A tryptophan, flanked by a histidine and a phenylalanine, sat in a loop at the chosen site on the target, an alpha/beta hydrolase. The binder was a nanobody, and each mutant was made from and compared with the best design so far, called the reference. Nothing was tested at the bench: all structures and effects on binding were computed. Residues are numbered sequentially along each chain, not by an antibody scheme.

Target sequence: MKAKRTKINDIPAIIAGEPSDKAFLYIHGKMGYKEEAYNFAQYACPQGYQVIAIDLPEHGDRKNSKEKLLPWMAAPEIKRTYELLSERYSSISVCAVSIGTWFSMLALQDKKIDKAMFISPIVDMEKLICTMMEWAGVTEEELAERIKIPTDFGETLNWNYLSWVRKNPYKWDKPTDIIYGGKDNMTPRETIERFSKSCATTLTVMEKGEHWFHTPEQMKVLNRWMKANVQE

Starting nanobody: QVQLQESGGGLVQAGGSLRLSCAASGNTSGIGYMGWYRQAPGKEREFVAGIYAFAPNYADSVKGRFTISRDNAKNTVYLQMNSLKPEDTAVYYCAAVNSLTYPQYWGQGTQVTVSS

Predicted structure:
């Protein structure tokens, strides 16, 4: 598969596939990076797409950056990336993972997107943050007072983040295909089912799947879903 | 390549506690999942606990007794094991998965022995 390393608006990026007027923008999740898009590209490129992936703040070639993975940083970057791509491609679709799905919806809700493919999406960030607060034993009053509270699970709770989430709702009405693990402990089943009903989407559930698909069985299901859903 | 180094195993009485550590080194970009597996003599290796980003999962046999945590700055995961039982006796292996190629990396293991 042909691939090129480049920068888009100074953001580290890859472009996979032969030149085309159709593109998939790939947005990785937390702990991911742009090169993971090669797994998706092996299915999308044979269908006539180029796949463009960027590194989000703190990730990939930006792992030593002081920039943090925040929605007011990531969403504008995704939006500017889309705007540049829209000058070159007649068809833009999005494939996104976990928190990358939320950033993509924030960035692209007002843009023309032919379709979306979401892997283990985050569709209610406020609920997820509140769940993390419960895990950490942190009350809303404590977070508002202290602003930032580190946790034992590798995250820092951030009042400005929670406040921003509450002030920045989104609407998503794009054709969207979703794969969801039935054992996902970040997005409740009811929450994803309600989301999928509201956005004219298909919902594929792997009952034994987790939030992150990583075992050989889980990857087989994910890859099959990717192959099936990149087809028109 | 990724190297995983476990520490913290040992001998403990039933009802006691141990804390295992696993530090990842080398090319750790794209290590999204880290976890613990164990293998008792004569048995197959089984999942104990894992963490992707900040979302922990546990085997039913350890839920409520074991806690997995992660220090991203040190590329280290920890397994706090409380209320240990003799049936927790095993070699405990750290595992990590790279999101690009999905290979599992394994540590050499650390022995945990719980005596009654």
């Amino acid at each position: 598969m042909k691939a090129k390393r480049t920068k888009i608006n100074d953001i580290p990026a890859i472009i996979a596939g032969e030149p085309s007027d159709k593109a998939f923008l790939y947005i990785h999740g937390k702990m991911g990076y742009k090169e993971e898009a090669y797994n998706f590209a092996q299915y999308a490129c044979p269908q006539g797409y180029q796949v463009i992936a960027i590194d989000l703040p703190e990730h990939g070639d930006r792992k030593n950056s002081k920039e943090k993975l925040l929605p007011w940083m990531a969403a504008p970057e995704i939006k500017r990336t889309y705007e540049l791509l829209s000058e070159r491609y007649s068809s833009i679709s999005v494939c996104a993972v976990s928190i990358g799905t939320w950033f993509s919806m924030l960035a692209l809700q007002d843009k023309k997107i032919d379709k979306a493919m979401f892997i283990s999406p985050i569709v209610d960030m406020e609920k997820l943050i509140c769940t993390m607060m419960e895990w950490a034993g942190v009350t809303e009053e404590e977070l508002a007072e202290r602003i930032k509270i580190p946790t034992d699970f590798g995250e820092t709770l951030n009042w400005n983040y929670l406040s921003w989430v509450r002030k920045n709702p989104y609407k998503w009405d794009k054709p969207t295909d979703i794969i969801y693990g039935g054992k996902d402990n970040m997005t409740p089943r009811e929450t994803i089912e309600r989301f999928s009903k509201s956005c004219a989407t298909t919902l594929t559930v792997m009952e034994k799947g987790e939030h992150w698909f990583h075992t050989p069985e889980q990857m087989k299901v994910l890859n099959r879903w990717m192959k099936a859903n990149v087809q028109e | 390549q990724v190297q995983l180094q476990e520490s913290g195993g040992g001998l403990v009485q039933a009802g006691g506690s141990l804390r295992l550590s696993c530090a990842a080194s080398g090319n750790t970009s794209g290590i999204g999942y880290m976890g613990w597996y164990r293998q008792a003599p004569g048995k197959e290796r089984e999942f104990v606990a894992g963490i992707y980003a900040f979302a922990p999962n546990y085997a039913d046999s350890v839920k409520g007794r074991f806690t997995i945590s992660r220090d991203n700055a040190k590329n280290t995961v920890y397994l706090q094991m409380n209320s240990l039982k003799p049936e927790d006796t095993a070699v405990y292996y750290c595992a990590a998965v790279n999101s690009l190629t999905y290979p599992q990396y394994w540590g050499q293991g650390t022995q945990v022995t719980v005596s009654s």

## Mutant 1: A55H

A55H, in CDR2, was expected to hurt. It replaced a methyl group with a larger, polar ring, but neither the mutant nor the starting design could be placed reliably on the target, so contacts offered no explanation.

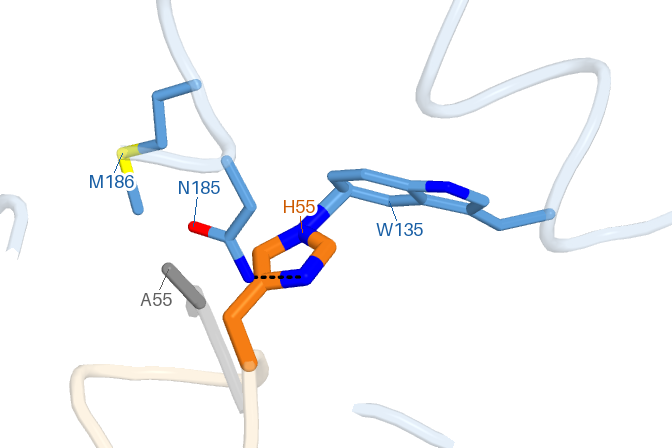
A55H near target W135, N185 and M186, with the old side chain gray, the new one orange and target residues blue. Each close-up shows one of several predicted models, with close polar atoms joined by dashes; some don't hold up in repeat predictions, and the text doesn't count them.

## Mutant 2: G32L, P56A, L100P

Combining G32L in CDR1, P56A in CDR2 and L100P in CDR3 had a negative predicted effect. Exchanging glycines and prolines alters how loops can bend, but the pose remained uncertain and no single mutation could be blamed. The starting design stayed the reference.

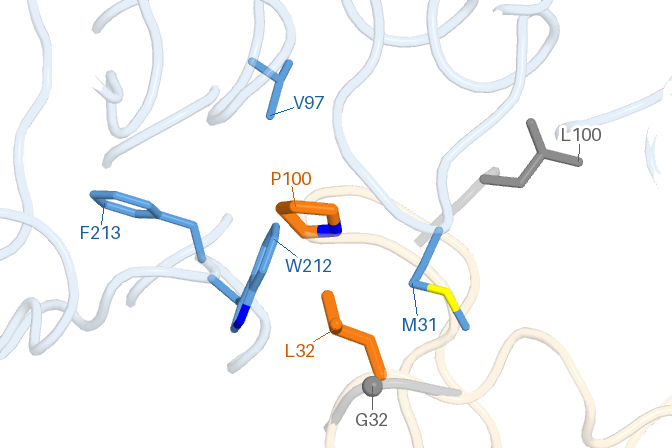
L100P and G32L, with the old binder laid onto the new pose, near target M31, V97, W212 and F213.

## Mutant 3: A53W

A53W, in CDR2, ranked far better and became the reference. The nanobody now had a well-defined pose, with W53 nestled among target K30, I99, L128, M132, E155 and M186 and hydrogen-bonded to E155. The large indole probably anchored the loop by filling a mostly hydrophobic pocket that alanine could not.

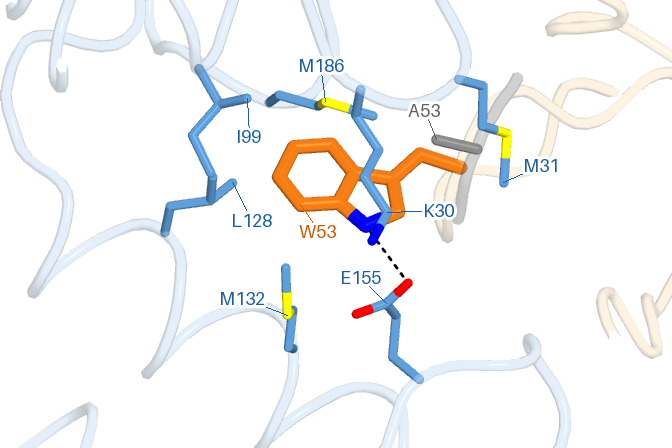
A53W among target K30, I99, L128, M132, E155 and M186.

## Mutant 4: G30L

With G30L in CDR1, the nanobody was expected to be a weaker binder. Glycine had only grazed target M31 and Y33. Leucine rested against that tyrosine, while binder S29 shifted from it to target K63 and binder S99 lost its hydrogen bond to target E36. The extra bulk apparently unsettled other contacts.

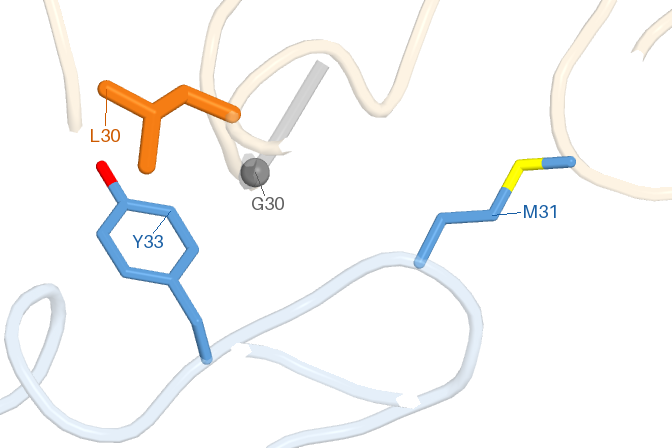
G30L beside target M31 and Y33.

## Mutant 5: Y102R

Y102R, in CDR3, was expected to help and was carried forward. Tyrosine had leaned on target M219 alone. Arginine kept that contact, lay along target W212 and H214, and hydrogen-bonded to the backbone of F213. A long chain tipped with hydrogen-bond donors seemed to suit this aromatic loop.

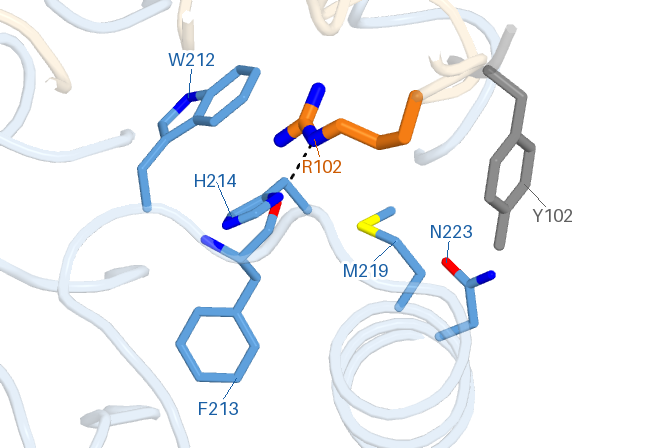
Y102R near target W212, F213, H214 and M219.

## Mutant 6: R102V

At the same position, R102V ranked worse, so arginine stayed. Valine kept none of the contacts with target W212, F213, H214 or M219, presumably because it was too short. Binder V97 also came away from target W212, and binder L100 from target Y33 and E35.

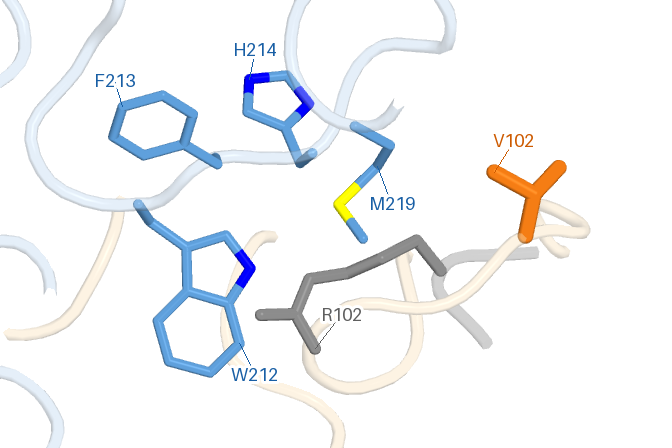
R102V with target W212, F213, H214 and M219.

## Mutant 7: S29D, Y33L, S99R

The predicted effect of S29D and Y33L in CDR1, together with S99R in CDR3, was positive, and all three entered the reference. Binder D29 still touched target Y33 and added a salt bridge to K63. Binder L33 covered target W212 and H214, as the tyrosine had.

At binder position 99, a hydrogen bond to target E36 became a salt bridge. The arginine also lay against target W212, H214 and M219 and hydrogen-bonded to the F213 backbone, taking over the role of binder R102, which no longer held a lasting contact. Both new charge pairs plausibly contributed, but the credit could not be divided among the mutations.

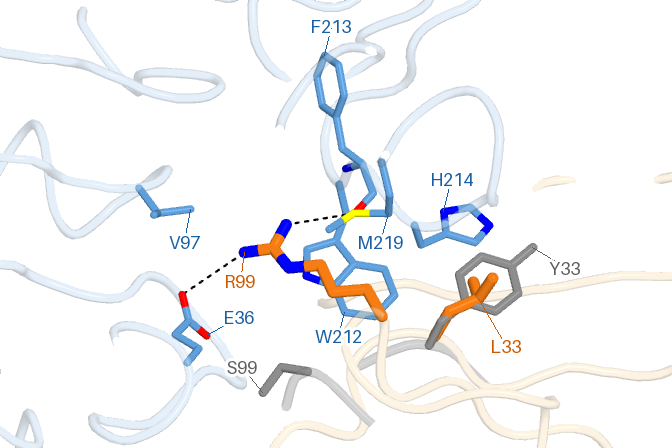
S99R and Y33L, with the old binder laid onto the new pose, near target E36, W212, F213, H214 and M219.

## Mutant 8: P103E

P103E, in CDR3, ranked about the same and was not kept. Neither side chain engaged the target consistently. Elsewhere, binder A55 met target M186, the backbone of binder P56 hydrogen-bonded to target N185, and binder W53 left target M132. These shifts came with no clear net effect.

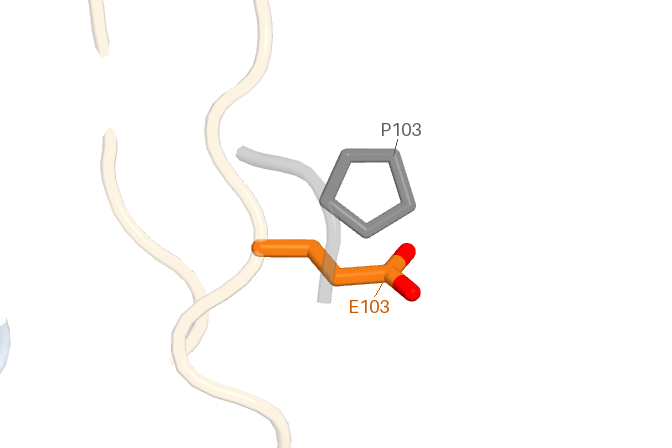
P103E, with no target residue close enough to be drawn.

## Mutant 9: N27W, G30L, F54I

Together, N27W and G30L in CDR1 and F54I in CDR2 were expected to hurt badly. Binder position 27 lost its faint contact with target K63, and L30 merely brushed target Y33. Binder I54 retained the phenylalanine's partners, target L128, M132, W135, F153 and M186, and added E155. The contacts did not readily explain so large a drop, although G30L had already ranked worse alone.

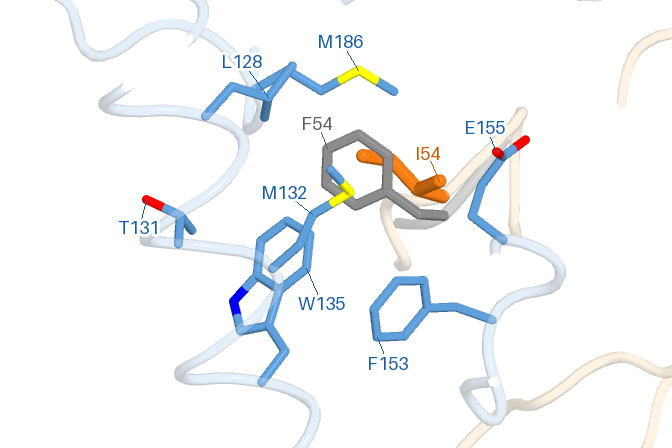
F54I among target L128, M132, W135, F153, E155 and M186.

## Mutant 10: G30R

G30R had a negative predicted effect. Where glycine had skimmed target M31, Y33 and W212, arginine settled on the tyrosine, and binder D29 lost its contact with that ring. Binder L33 also left target H214. With both leucine and arginine disfavored, size or backbone flexibility seemed to matter more here than charge.

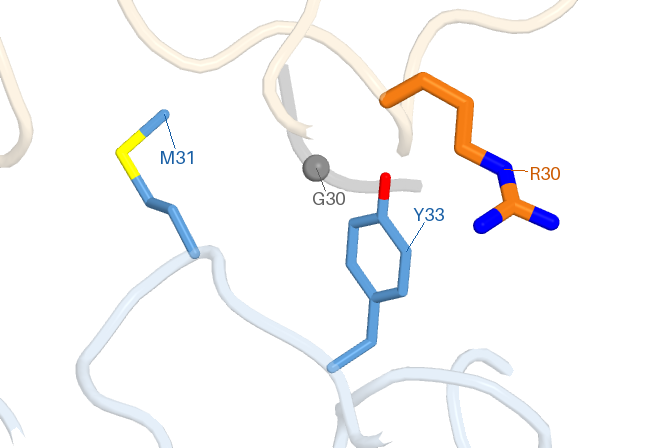
G30R beside target M31 and Y33.

## Mutant 11: G30Y, W53N, R102F

The mutant carrying G30Y, W53N and R102F, one in each CDR, was expected to be a much weaker binder. Binder N53 reached only target K30 and M31, leaving the hydrophobic pocket, and neighboring Y52 lost its hydrogen bond to the target K30 backbone. Binder Y30 met target Y33, and binder F102 found target W212 and H214. Losing the indole was the likeliest cause, though it was not tested separately here.

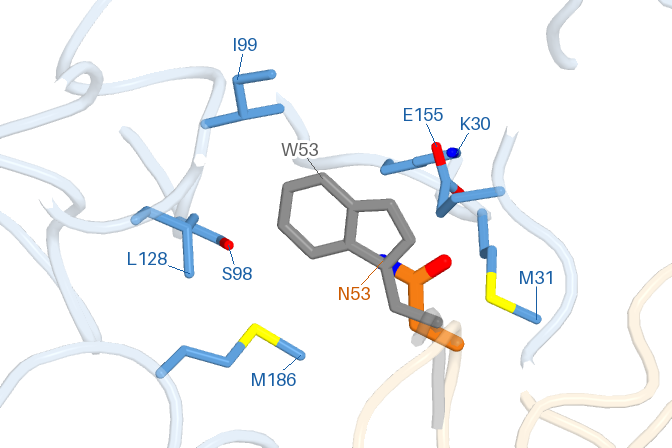
W53N among target K30, M31, I99, L128, E155 and M186.

## Mutant 12: P56T

For P56T, in CDR2, the predicted effect was roughly neutral, and proline stayed. It had rested on target W135, which threonine scarcely reached. Binder W53 also lost its contact with target M132 and its hydrogen bond to E155, suggesting that the tryptophan's value lay more in overall pocket filling than in that bond.

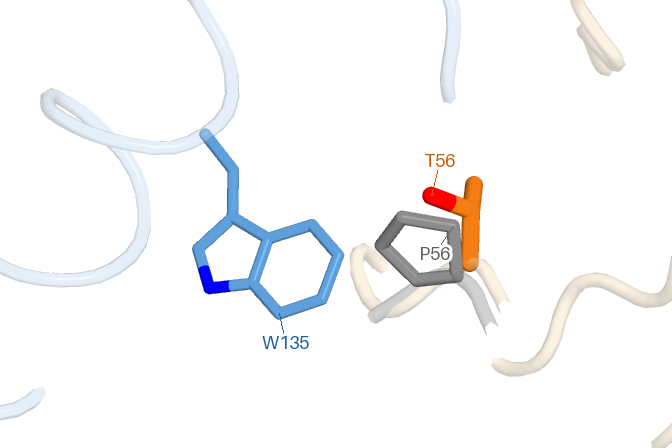
P56T next to target W135.

## Mutant 13: G32F

G32F, in CDR1, ranked far worse. Glycine had sat just within reach of target M31 and W212, and phenylalanine pressed against both, plus H214. Meanwhile, binder L33 lost target W212, binder D29 lost target Y33, and framework R70 lost target M31. The ring probably crowded out existing interactions.

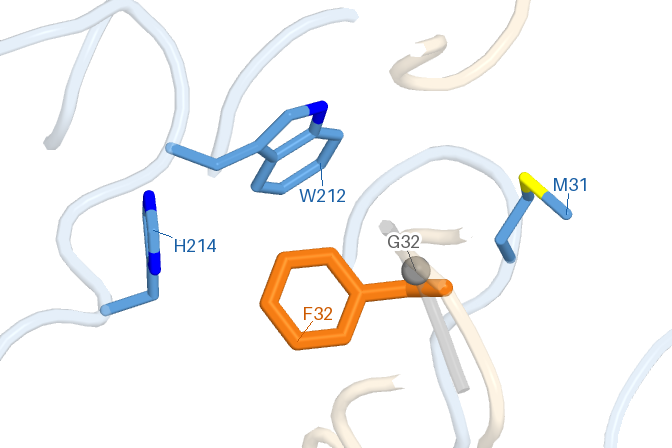
G32F near target M31, W212 and H214.

## Mutant 14: R99K

R99K, in CDR3, was expected to hurt greatly. Lysine preserved the salt bridge to target E36 and touched target G32 and W212, but gave up H214, M219 and the hydrogen bond to the F213 backbone. Positive charge alone appeared insufficient: arginine's broad guanidinium group can donate hydrogen bonds to separate partners across a span that lysine's compact tip may not cover.

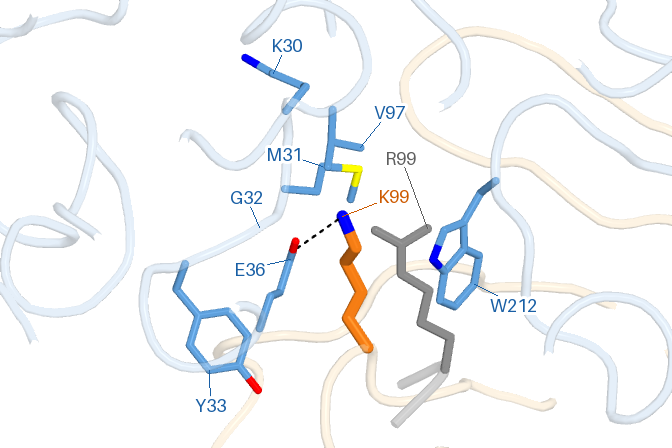
R99K near target M31, G32, Y33, E36 and W212.

## Mutant 15: L33I, F54M, R102G

Across the three CDRs, L33I, F54M and R102G had a strongly negative predicted effect. Binder I33 still met target W212 and H214, M54 kept the phenylalanine's partners and added target E155, and position 102 stayed unengaged. Binder P56 slipped off target W135, but the contacts left the size of the drop unexplained. Poorer shape matching or a floppier CDR3 were both possible.

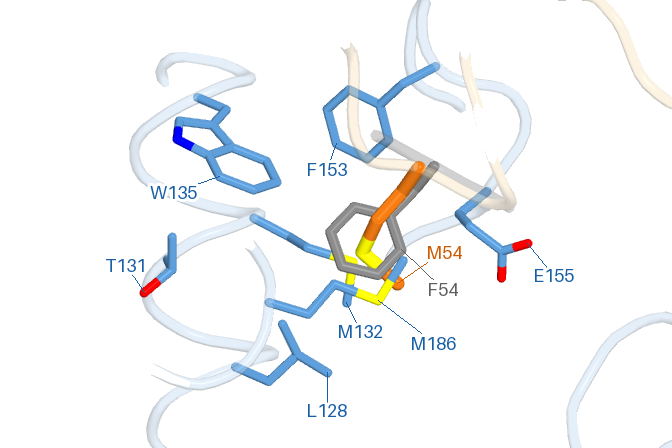
F54M among target L128, M132, W135, F153, E155 and M186.

## Mutant 16: G32R

With G32R in CDR1, the nanobody was expected to be a far weaker binder. Arginine turned glycine's glancing contacts with target M31 and W212 into close ones, hydrogen-bonded to the M31 backbone and formed a salt bridge with E36. However, binder D29, L33 and Y52 lost their contacts with target Y33, H214 and M31, respectively. As with phenylalanine, a large side chain seemed to disrupt more than it added.

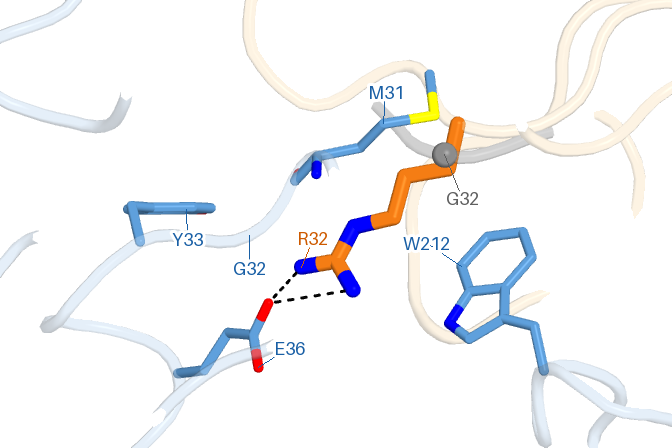
G32R near target M31, G32, Y33, E36 and W212.

## What this target wants

The best design was mutant 7, carrying S29D, Y33L, A53W, S99R and Y102R. It ranked far better than the start and had a confidently predicted interface.

Final nanobody: QVQLQESGGGLVQAGGSLRLSCAASGNTDGIGLMGWYRQAPGKEREFVAGIYWFAPNYADSVKGRFTISRDNAKNTVYLQMNSLKPEDTAVYYCAAVNRLTRPQYWGQGTQVTVSS

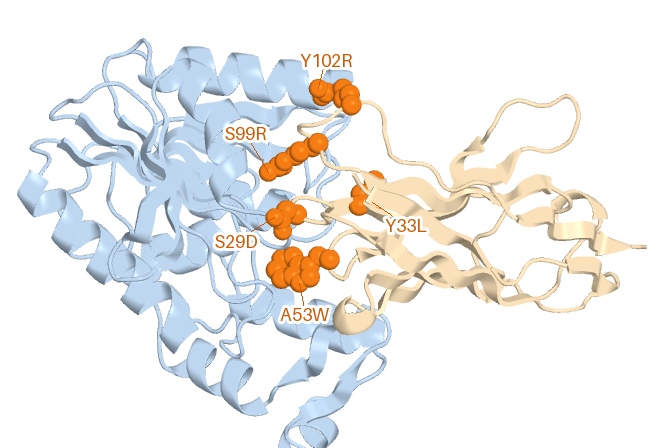
The final complex, with the target pale blue, the binder pale orange and side chains that differ from the start as orange spheres.

The predictions favored two anchors on the binder. One was tryptophan at 53, filling the pocket around target I99, L128 and M186, flanked by the aromatic rings of binder Y52 and F54. Both mutants that replaced F54 ranked far worse, though each carried other mutations. The second anchor was arginine at 99, linking target E36 to the loop from W212 to H214, where lysine was a poor substitute.

Supporting contacts came from an acidic residue at binder 29 facing target K63, hydrophobic residues at binder 33 and 97 over target W212 and H214, and backbone hydrogen bonds from framework R70 to target D152 and G154. Binder positions 56 and 103 each tolerated the one substitution tried.

The predictions also favored keeping glycine at binder positions 30 and 32. Every larger side chain tried there, whether hydrophobic or charged, came with a worse ranking, even when it made new contacts of its own.